Biochemist: What is the target, and where does the binder sit?

Structural biologist: It is the biotin carboxyl carrier protein of acetyl-CoA carboxylase, from Bacillota. The site spans a helical stretch near the start of the chain and several strands and loops, mostly toward the far end. Every structure and binding outcome here is computed, and none is measured.

Biochemist: The target sequence is: MSFEEILKLIDHVSDSALTSFKYEEEGLKLSLQCGEKTVLTAAPAMLSTDSVEKSREKEQKKSREPEGNLVKSPLVGTFYAAPSQDAAPYVKVGDTVKKGQVLAIVEAMKLMNEIESDFDGTVAEICVENGESVEYGKILFRII

The starting design, a 70-residue minibinder, is: GEELRREIRNTFLVLIYAYRNYRRALRRGESEEDAARRLYARNGMSAEEFKEFMRELFEKLMELIKELLN

Modelled complex:
């Protein structure tokens, strides 16, 4: 399978939510409905939150919620603030950014994945350090 | 089990996001070669090493899926 064929396969998958996958090629036909239990993200429902929920009520009246829109990591990997070790950071606190603008890289499985802002606005906070490991859903930026 | 499903999902997400980055570079007018280089150059891989790496990663994904469906 050539590199271009692999990219075409990924293109077909990227148009769907990550909940189902259809792949059809000569000699190989796959339909992957069991790859993502989307409705059954119930695995999160088995999270320990059920077992320690006696402190949930105390924090609702805290002074202020983070204002703005949050850019979160879509991948488990390593956060990098710049396109290379020799380059200046993509953005700094106080910079104005536009939707689709690259803010950082998350390196996962040796591939460099550029993280785009989902929002127009000003970078209010950069919530991670260069070289820090991040998990799926880790807040990376706050845009106001 | 669930670890297998998680590994499949994580591998899949990495491939999808790499593809998104590649396609975005093409839409900006970069060549296919330069667009692909964005994915691997920071790690010191050559274009040929990257091509082989992607093949191996895809094959790994297909093996994991076969194991899950078994």

Take the mutations L13M, Y19I and R42V. Does binding drop?

Structural biologist: No, it is predicted to hold steady, so the start remains the current lead. Ile19 in the binder's first helix keeps tyrosine's contacts with target Leu7 and Ile10 but cannot hydrogen-bond to Asp11. In a binder loop, Val42 gives up arginine's contacts, while the binder's Met13 reaches target Cys34. The pose shifts, and gains may balance losses.

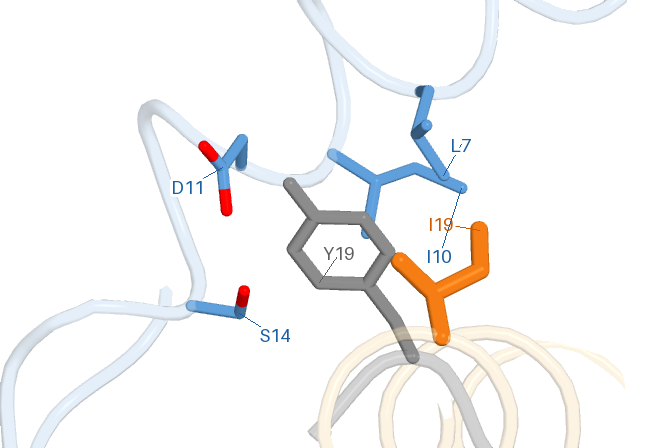
Y19I beside target Leu7, Ile10, Asp11 and Ser14, with the old side chain gray, the new one orange and target residues blue. These views use one predicted model apiece and draw its polar contacts as dashes; the description keeps to bonds found in a majority of the models.

Biochemist: Will the target be bound less tightly after V14F, L15Y and R42L?

Structural biologist: Yes, less tightly by prediction, with no reliable placement of the binder. In the current lead, Val14 nestles against target Ala108, Met109 and Leu111, and Leu15 against target Ile10. Two aromatic rings may crowd those spots, though the binder also loses Arg42.

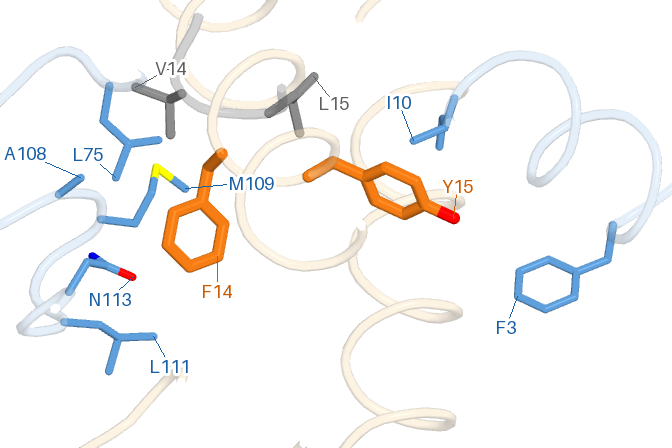
V14F and L15Y near target Phe3, Ile10, Met109 and Leu111.

Biochemist: After L15M, Y40E and F53H, does it bind more or less avidly?

Structural biologist: Apparently neither; modelled binding is unchanged. His53 in the binder's third helix lies against target Lys110 and Leu111, as phenylalanine does, and adds a hydrogen bond to the Met109 backbone. But Met15 lets go of target Ile10, and the binder's Leu39 loses its backbone bond to target Met112. Binder residue 40 makes no lasting contact either way.

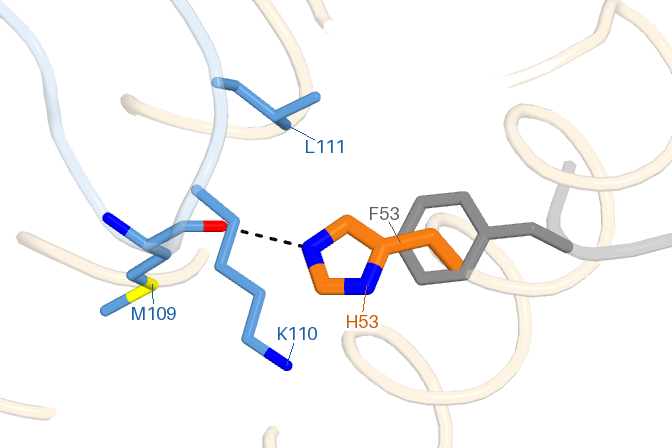
F53H beside target Met109, Lys110 and Leu111.

Biochemist: Suppose we swap in T11L, N21S and R24K. Is that an upgrade?

Structural biologist: No, the prediction is more of a wash. All are in the binder's first helix. Leu11 takes over threonine's contact with target Met109, while the shorter Ser21 loses target Glu114. Lys24 keeps a salt bridge to target Glu116 but not Glu114, so retaining the positive charge may be enough.

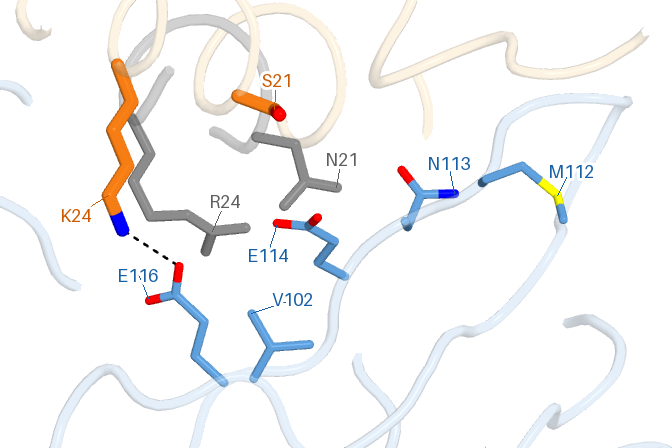
R24K and N21S near target Asn113, Glu114 and Glu116.

Biochemist: Consider E2S, L15A and M54L. Does binding drop?

Structural biologist: Yes, it is predicted to drop, and the pose becomes uncertain. The binder's Glu2 has no regular partner, but its Leu15 covers target Ile10 and its Met54 lies against target Phe3 and Leu111. Shortening one nonpolar side chain and branching the other may spoil that fit.

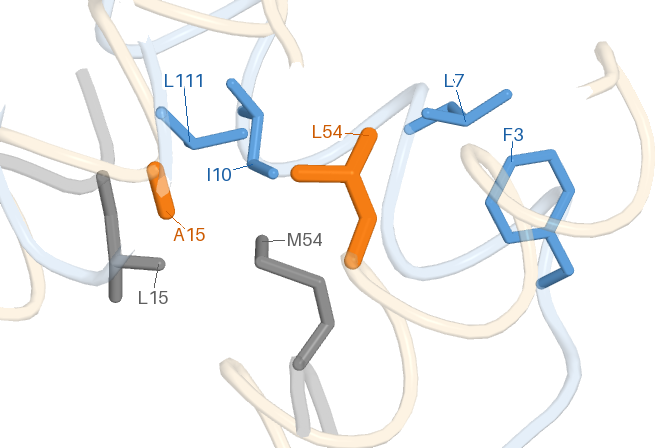
M54L and L15A near target Phe3, Leu7, Ile10 and Leu111.

Biochemist: Is the hold any looser with R23F, L57V and F58V?

Structural biologist: Yes, looser by prediction, again without a dependable pose. Phenylalanine cannot replace Arg23's salt bridge to target Asp11. In the binder's third helix, Leu57 meets target Met109 and Phe58 meets target Leu9, and valines may fall short of both. These effects cannot be separated.

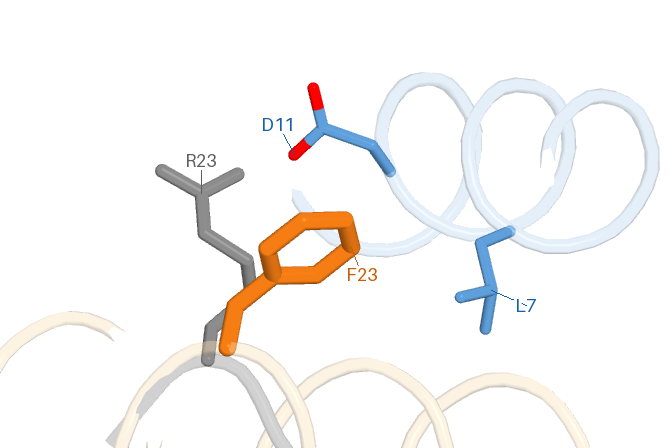
R23F near target Leu7 and Asp11, with the variant laid onto the earlier pose.

Biochemist: With R24Y, R38M and L39M, is binding more or less avid?

Structural biologist: Less avid, the prediction suggests, and no trustworthy pose emerges. The binder's Arg24 pairs with target Glu114 and Glu116, and its Arg38, in the second helix, with Glu114. Removing both charges beside that acidic strand is a plausible cause. Leu39 bonds to target Met112 through its backbone, which methionine could in principle also do.

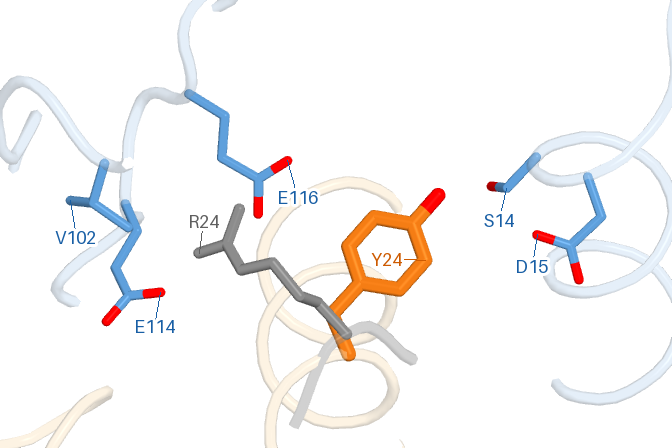
R24Y near target Glu114 and Glu116.

Biochemist: Would F53H alone be an upgrade?

Structural biologist: Yes, a predicted upgrade, and it becomes the current lead. Histidine keeps a flat ring against target Lys110 and Leu111 while hydrogen-bonding to the Met109 backbone, which phenylalanine cannot do. The pose shifts, bringing the binder's Met45 against target Lys110. L15M and Y40E together presumably mask this benefit in the earlier design.

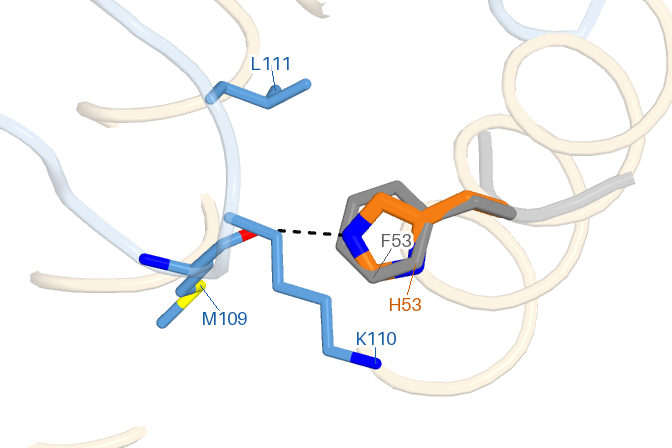
F53H beside target Met109, Lys110 and Leu111, with the old binder laid onto the new pose.

Biochemist: Add I16V and F58Y to that. Does binding drop?

Structural biologist: No, it holds steady in the model, and the current lead stays. Neither binder position has a persistent contact in that lead's pose. Val16 now meets target Leu18 and Tyr58 meets target Ile6, but the added nonpolar contact brings no evident benefit.

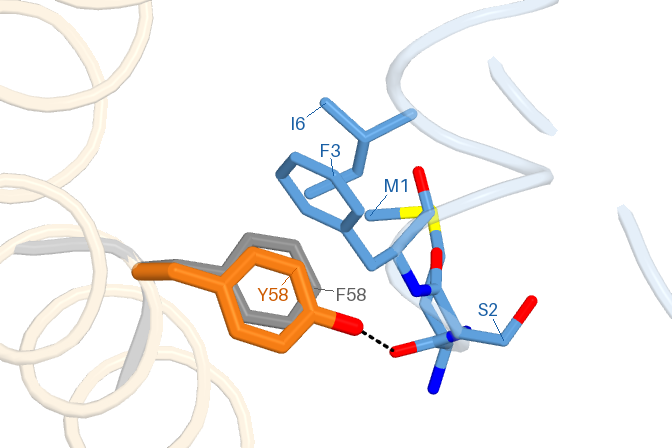
F58Y near target Met1, Phe3 and Ile6, with the old binder laid onto the new pose.

Biochemist: Will the target be held less tightly after Y19I, L39Y and M62Q?

Structural biologist: Yes, less tightly, as modelled. Ile19 picks up target Ile10, Tyr39 preserves the backbone bond to target Met112, and Gln62 only grazes target Met1. However, the binder shifts and its Asn43 and Met45 both lose target Lys110, which may account for the decline.

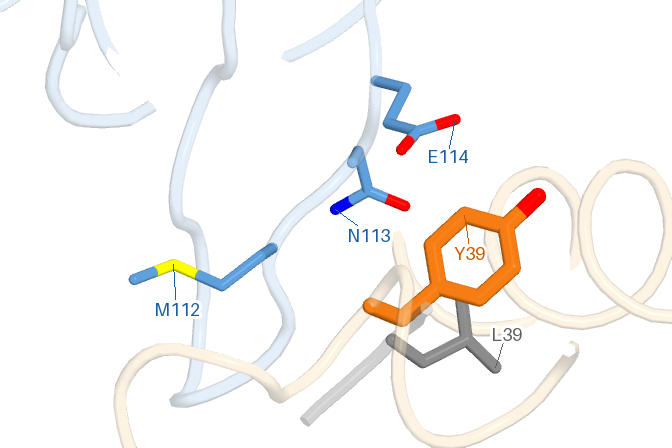
L39Y beside target Met112, Asn113 and Glu114, with the old binder laid onto the new pose.

Biochemist: After N10Q, I16V and Y40S, is binding more or less avid?

Structural biologist: More avid, by prediction, and all three carry forward. Where asparagine only brushes the target, Gln10 in the binder's first helix rests on target Val76 and hydrogen-bonds to its backbone. Val16 makes no stable contact and Ser40 very little. The shifted pose also restores the binder's Tyr19 to target Leu7 and Ile10, and its Arg23 to target Asp11, so no single mutation gets the credit.

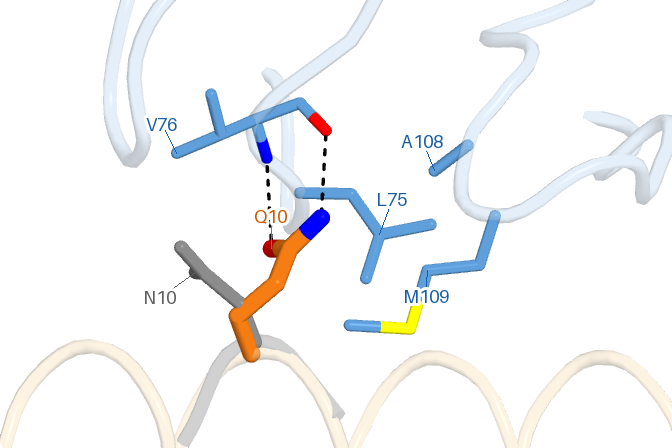
N10Q near target Leu75, Val76 and Met109, with the old binder laid onto the new pose.

Biochemist: Suppose we swap in Y17I and R42G. Is that an upgrade?

Structural biologist: Yes, a computed upgrade, making this the current lead. Ile17 keeps tyrosine's contacts with target Pro74 and Asn113 and adds Leu75, so a compact nonpolar side chain may fit better. Binder residue 42 is disengaged before and after, though glycine could relax its loop. The binder's Asn21 and Arg24 gain polar links to target Glu114, while its Arg23 loses target Asp11.

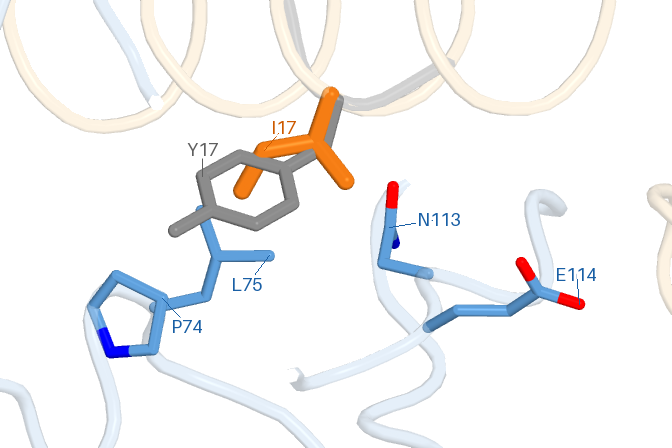
Y17I near target Pro74, Leu75 and Asn113, with the old binder laid onto the new pose.

Biochemist: Consider Q10N, L39R and K51I. Does binding drop?

Structural biologist: Yes, predicted binding drops. Asn10 keeps both interactions with target Val76, so glutamine's length is not essential to them, and Ile51 gains target Phe3. Arg39 forms a salt bridge with target Glu114, but the binder's Arg24 and Arg38 lose theirs. The new arginine may simply displace the existing partners.

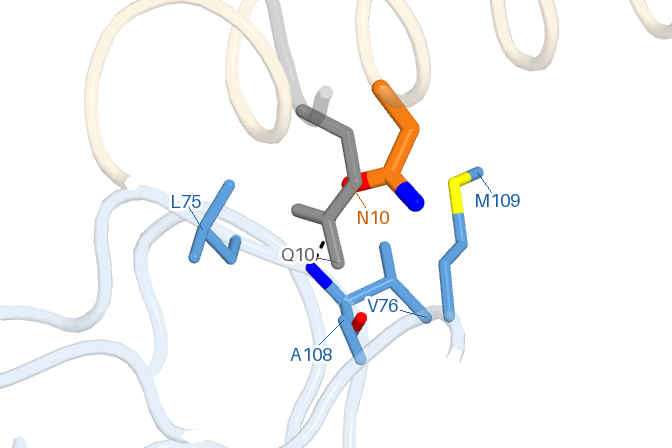
Q10N near target Leu75, Val76 and Met109.

Biochemist: Will the target be bound less tightly after R24W, R38A and F50I?

Structural biologist: Yes, far less tightly, the prediction says. Trp24 and Ala38 are uncharged, so their salt bridges to target Glu114 and Glu116 vanish. Ile50 in the binder's third helix still touches target Leu111, as phenylalanine does, but the binder's Ala41 loses its backbone bond to target Lys110. Both lost charge and altered packing could contribute.

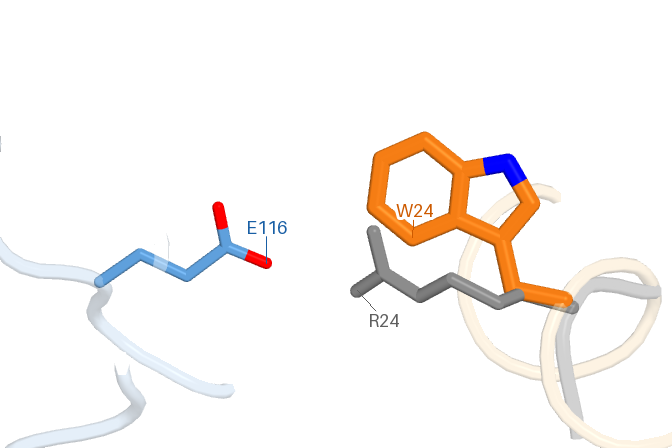
R24W beside target Glu116, with the old binder laid onto the new pose.

Biochemist: After G1S, E2H and L13Q, is binding more or less avid?

Structural biologist: More avid, according to the model, so this becomes the current lead. The binder's first two residues stay clear of the target, and Gln13, like leucine, only skims target Pro74 and Leu75. The pose shifts, but the contacts do not explain the gain.

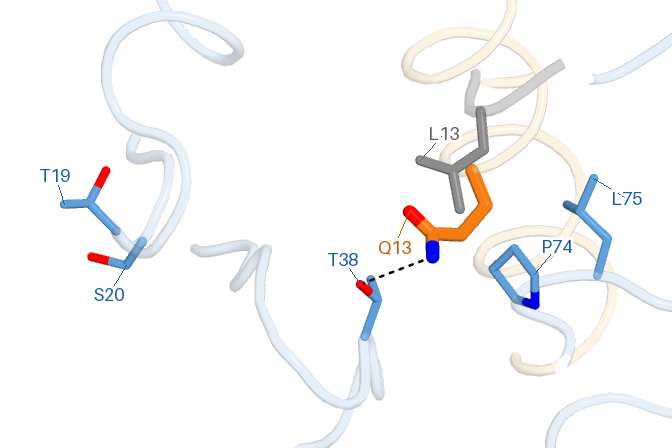
L13Q near target Pro74 and Leu75.

Biochemist: Would R24N with F50I be an upgrade?

Structural biologist: No, a large predicted downgrade. Short, neutral Asn24 loses the salt bridge to target Glu116, Ile50 hardly reaches target Leu111, and the binder's Ala41 again loses target Lys110. Both steep declines combine F50I with loss of Arg24, so I cannot apportion the blame.

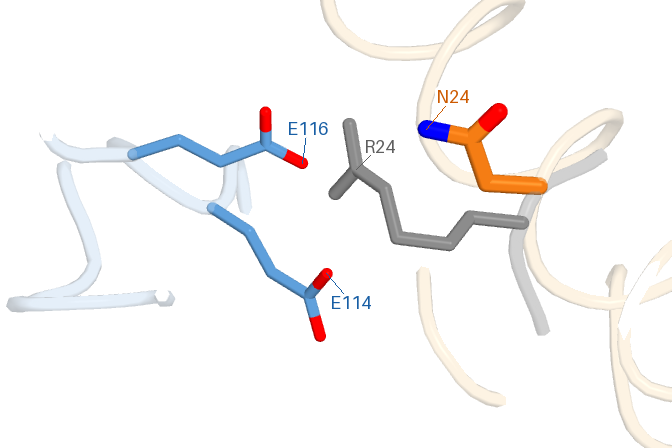
R24N near target Glu114 and Glu116.

Biochemist: Which design comes out best overall?

Structural biologist: The one carrying G1S, E2H, N10Q, L13Q, I16V, Y17I, Y40S, R42G and F53H. It is predicted to bind far better than the start, with a confidently modelled interface.

Its sequence is: SHELRREIRQTFQVLVIAYRNYRRALRRGESEEDAARRLSAGNGMSAEEFKEHMRELFEKLMELIKELLN

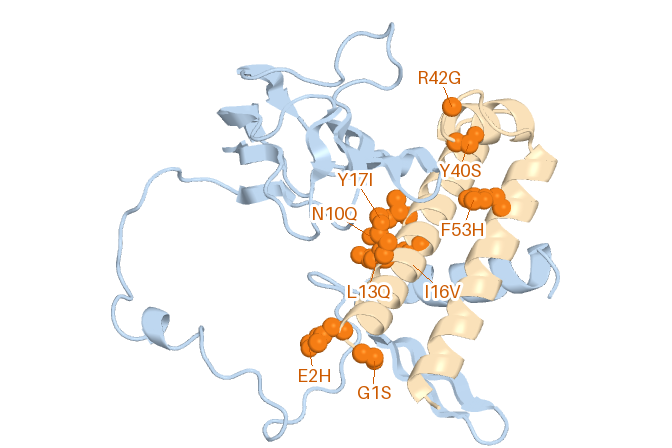
The final complex, with the target pale blue, the binder pale orange and side chains that differ from the start as orange spheres.

Biochemist: So what does this target want from a binder?

Structural biologist: The predictions favor nonpolar packing with well-placed polar partners. In the binder's first helix, Val14 meets target Leu75 and Met109, Ile17 meets Pro74 and Leu75, and Leu15 and Tyr19 cover Ile10. In its third helix, Phe50, Met54, Leu57 and Phe58 meet target Leu111, Phe3, Met109 and Leu9, respectively.

They also favor bonds to the target's backbone: from an amide side chain at binder position 10 to Val76, from the binder's main chain at 39 and 41 to Met112 and Lys110, and from His53 to Met109. F53H is the only mutation with a predicted benefit shown in isolation. Positive side chains at binder positions 24 and 38 suit target Glu116 and Glu114.

What they disfavor comes from combined mutations, so it is less certain. In the binder, avoid aromatic bulk at 14 and 15, trimming the nonpolar side chains that face the target, another arginine at 39, and especially losing both the charge at 24 and the ring at 50.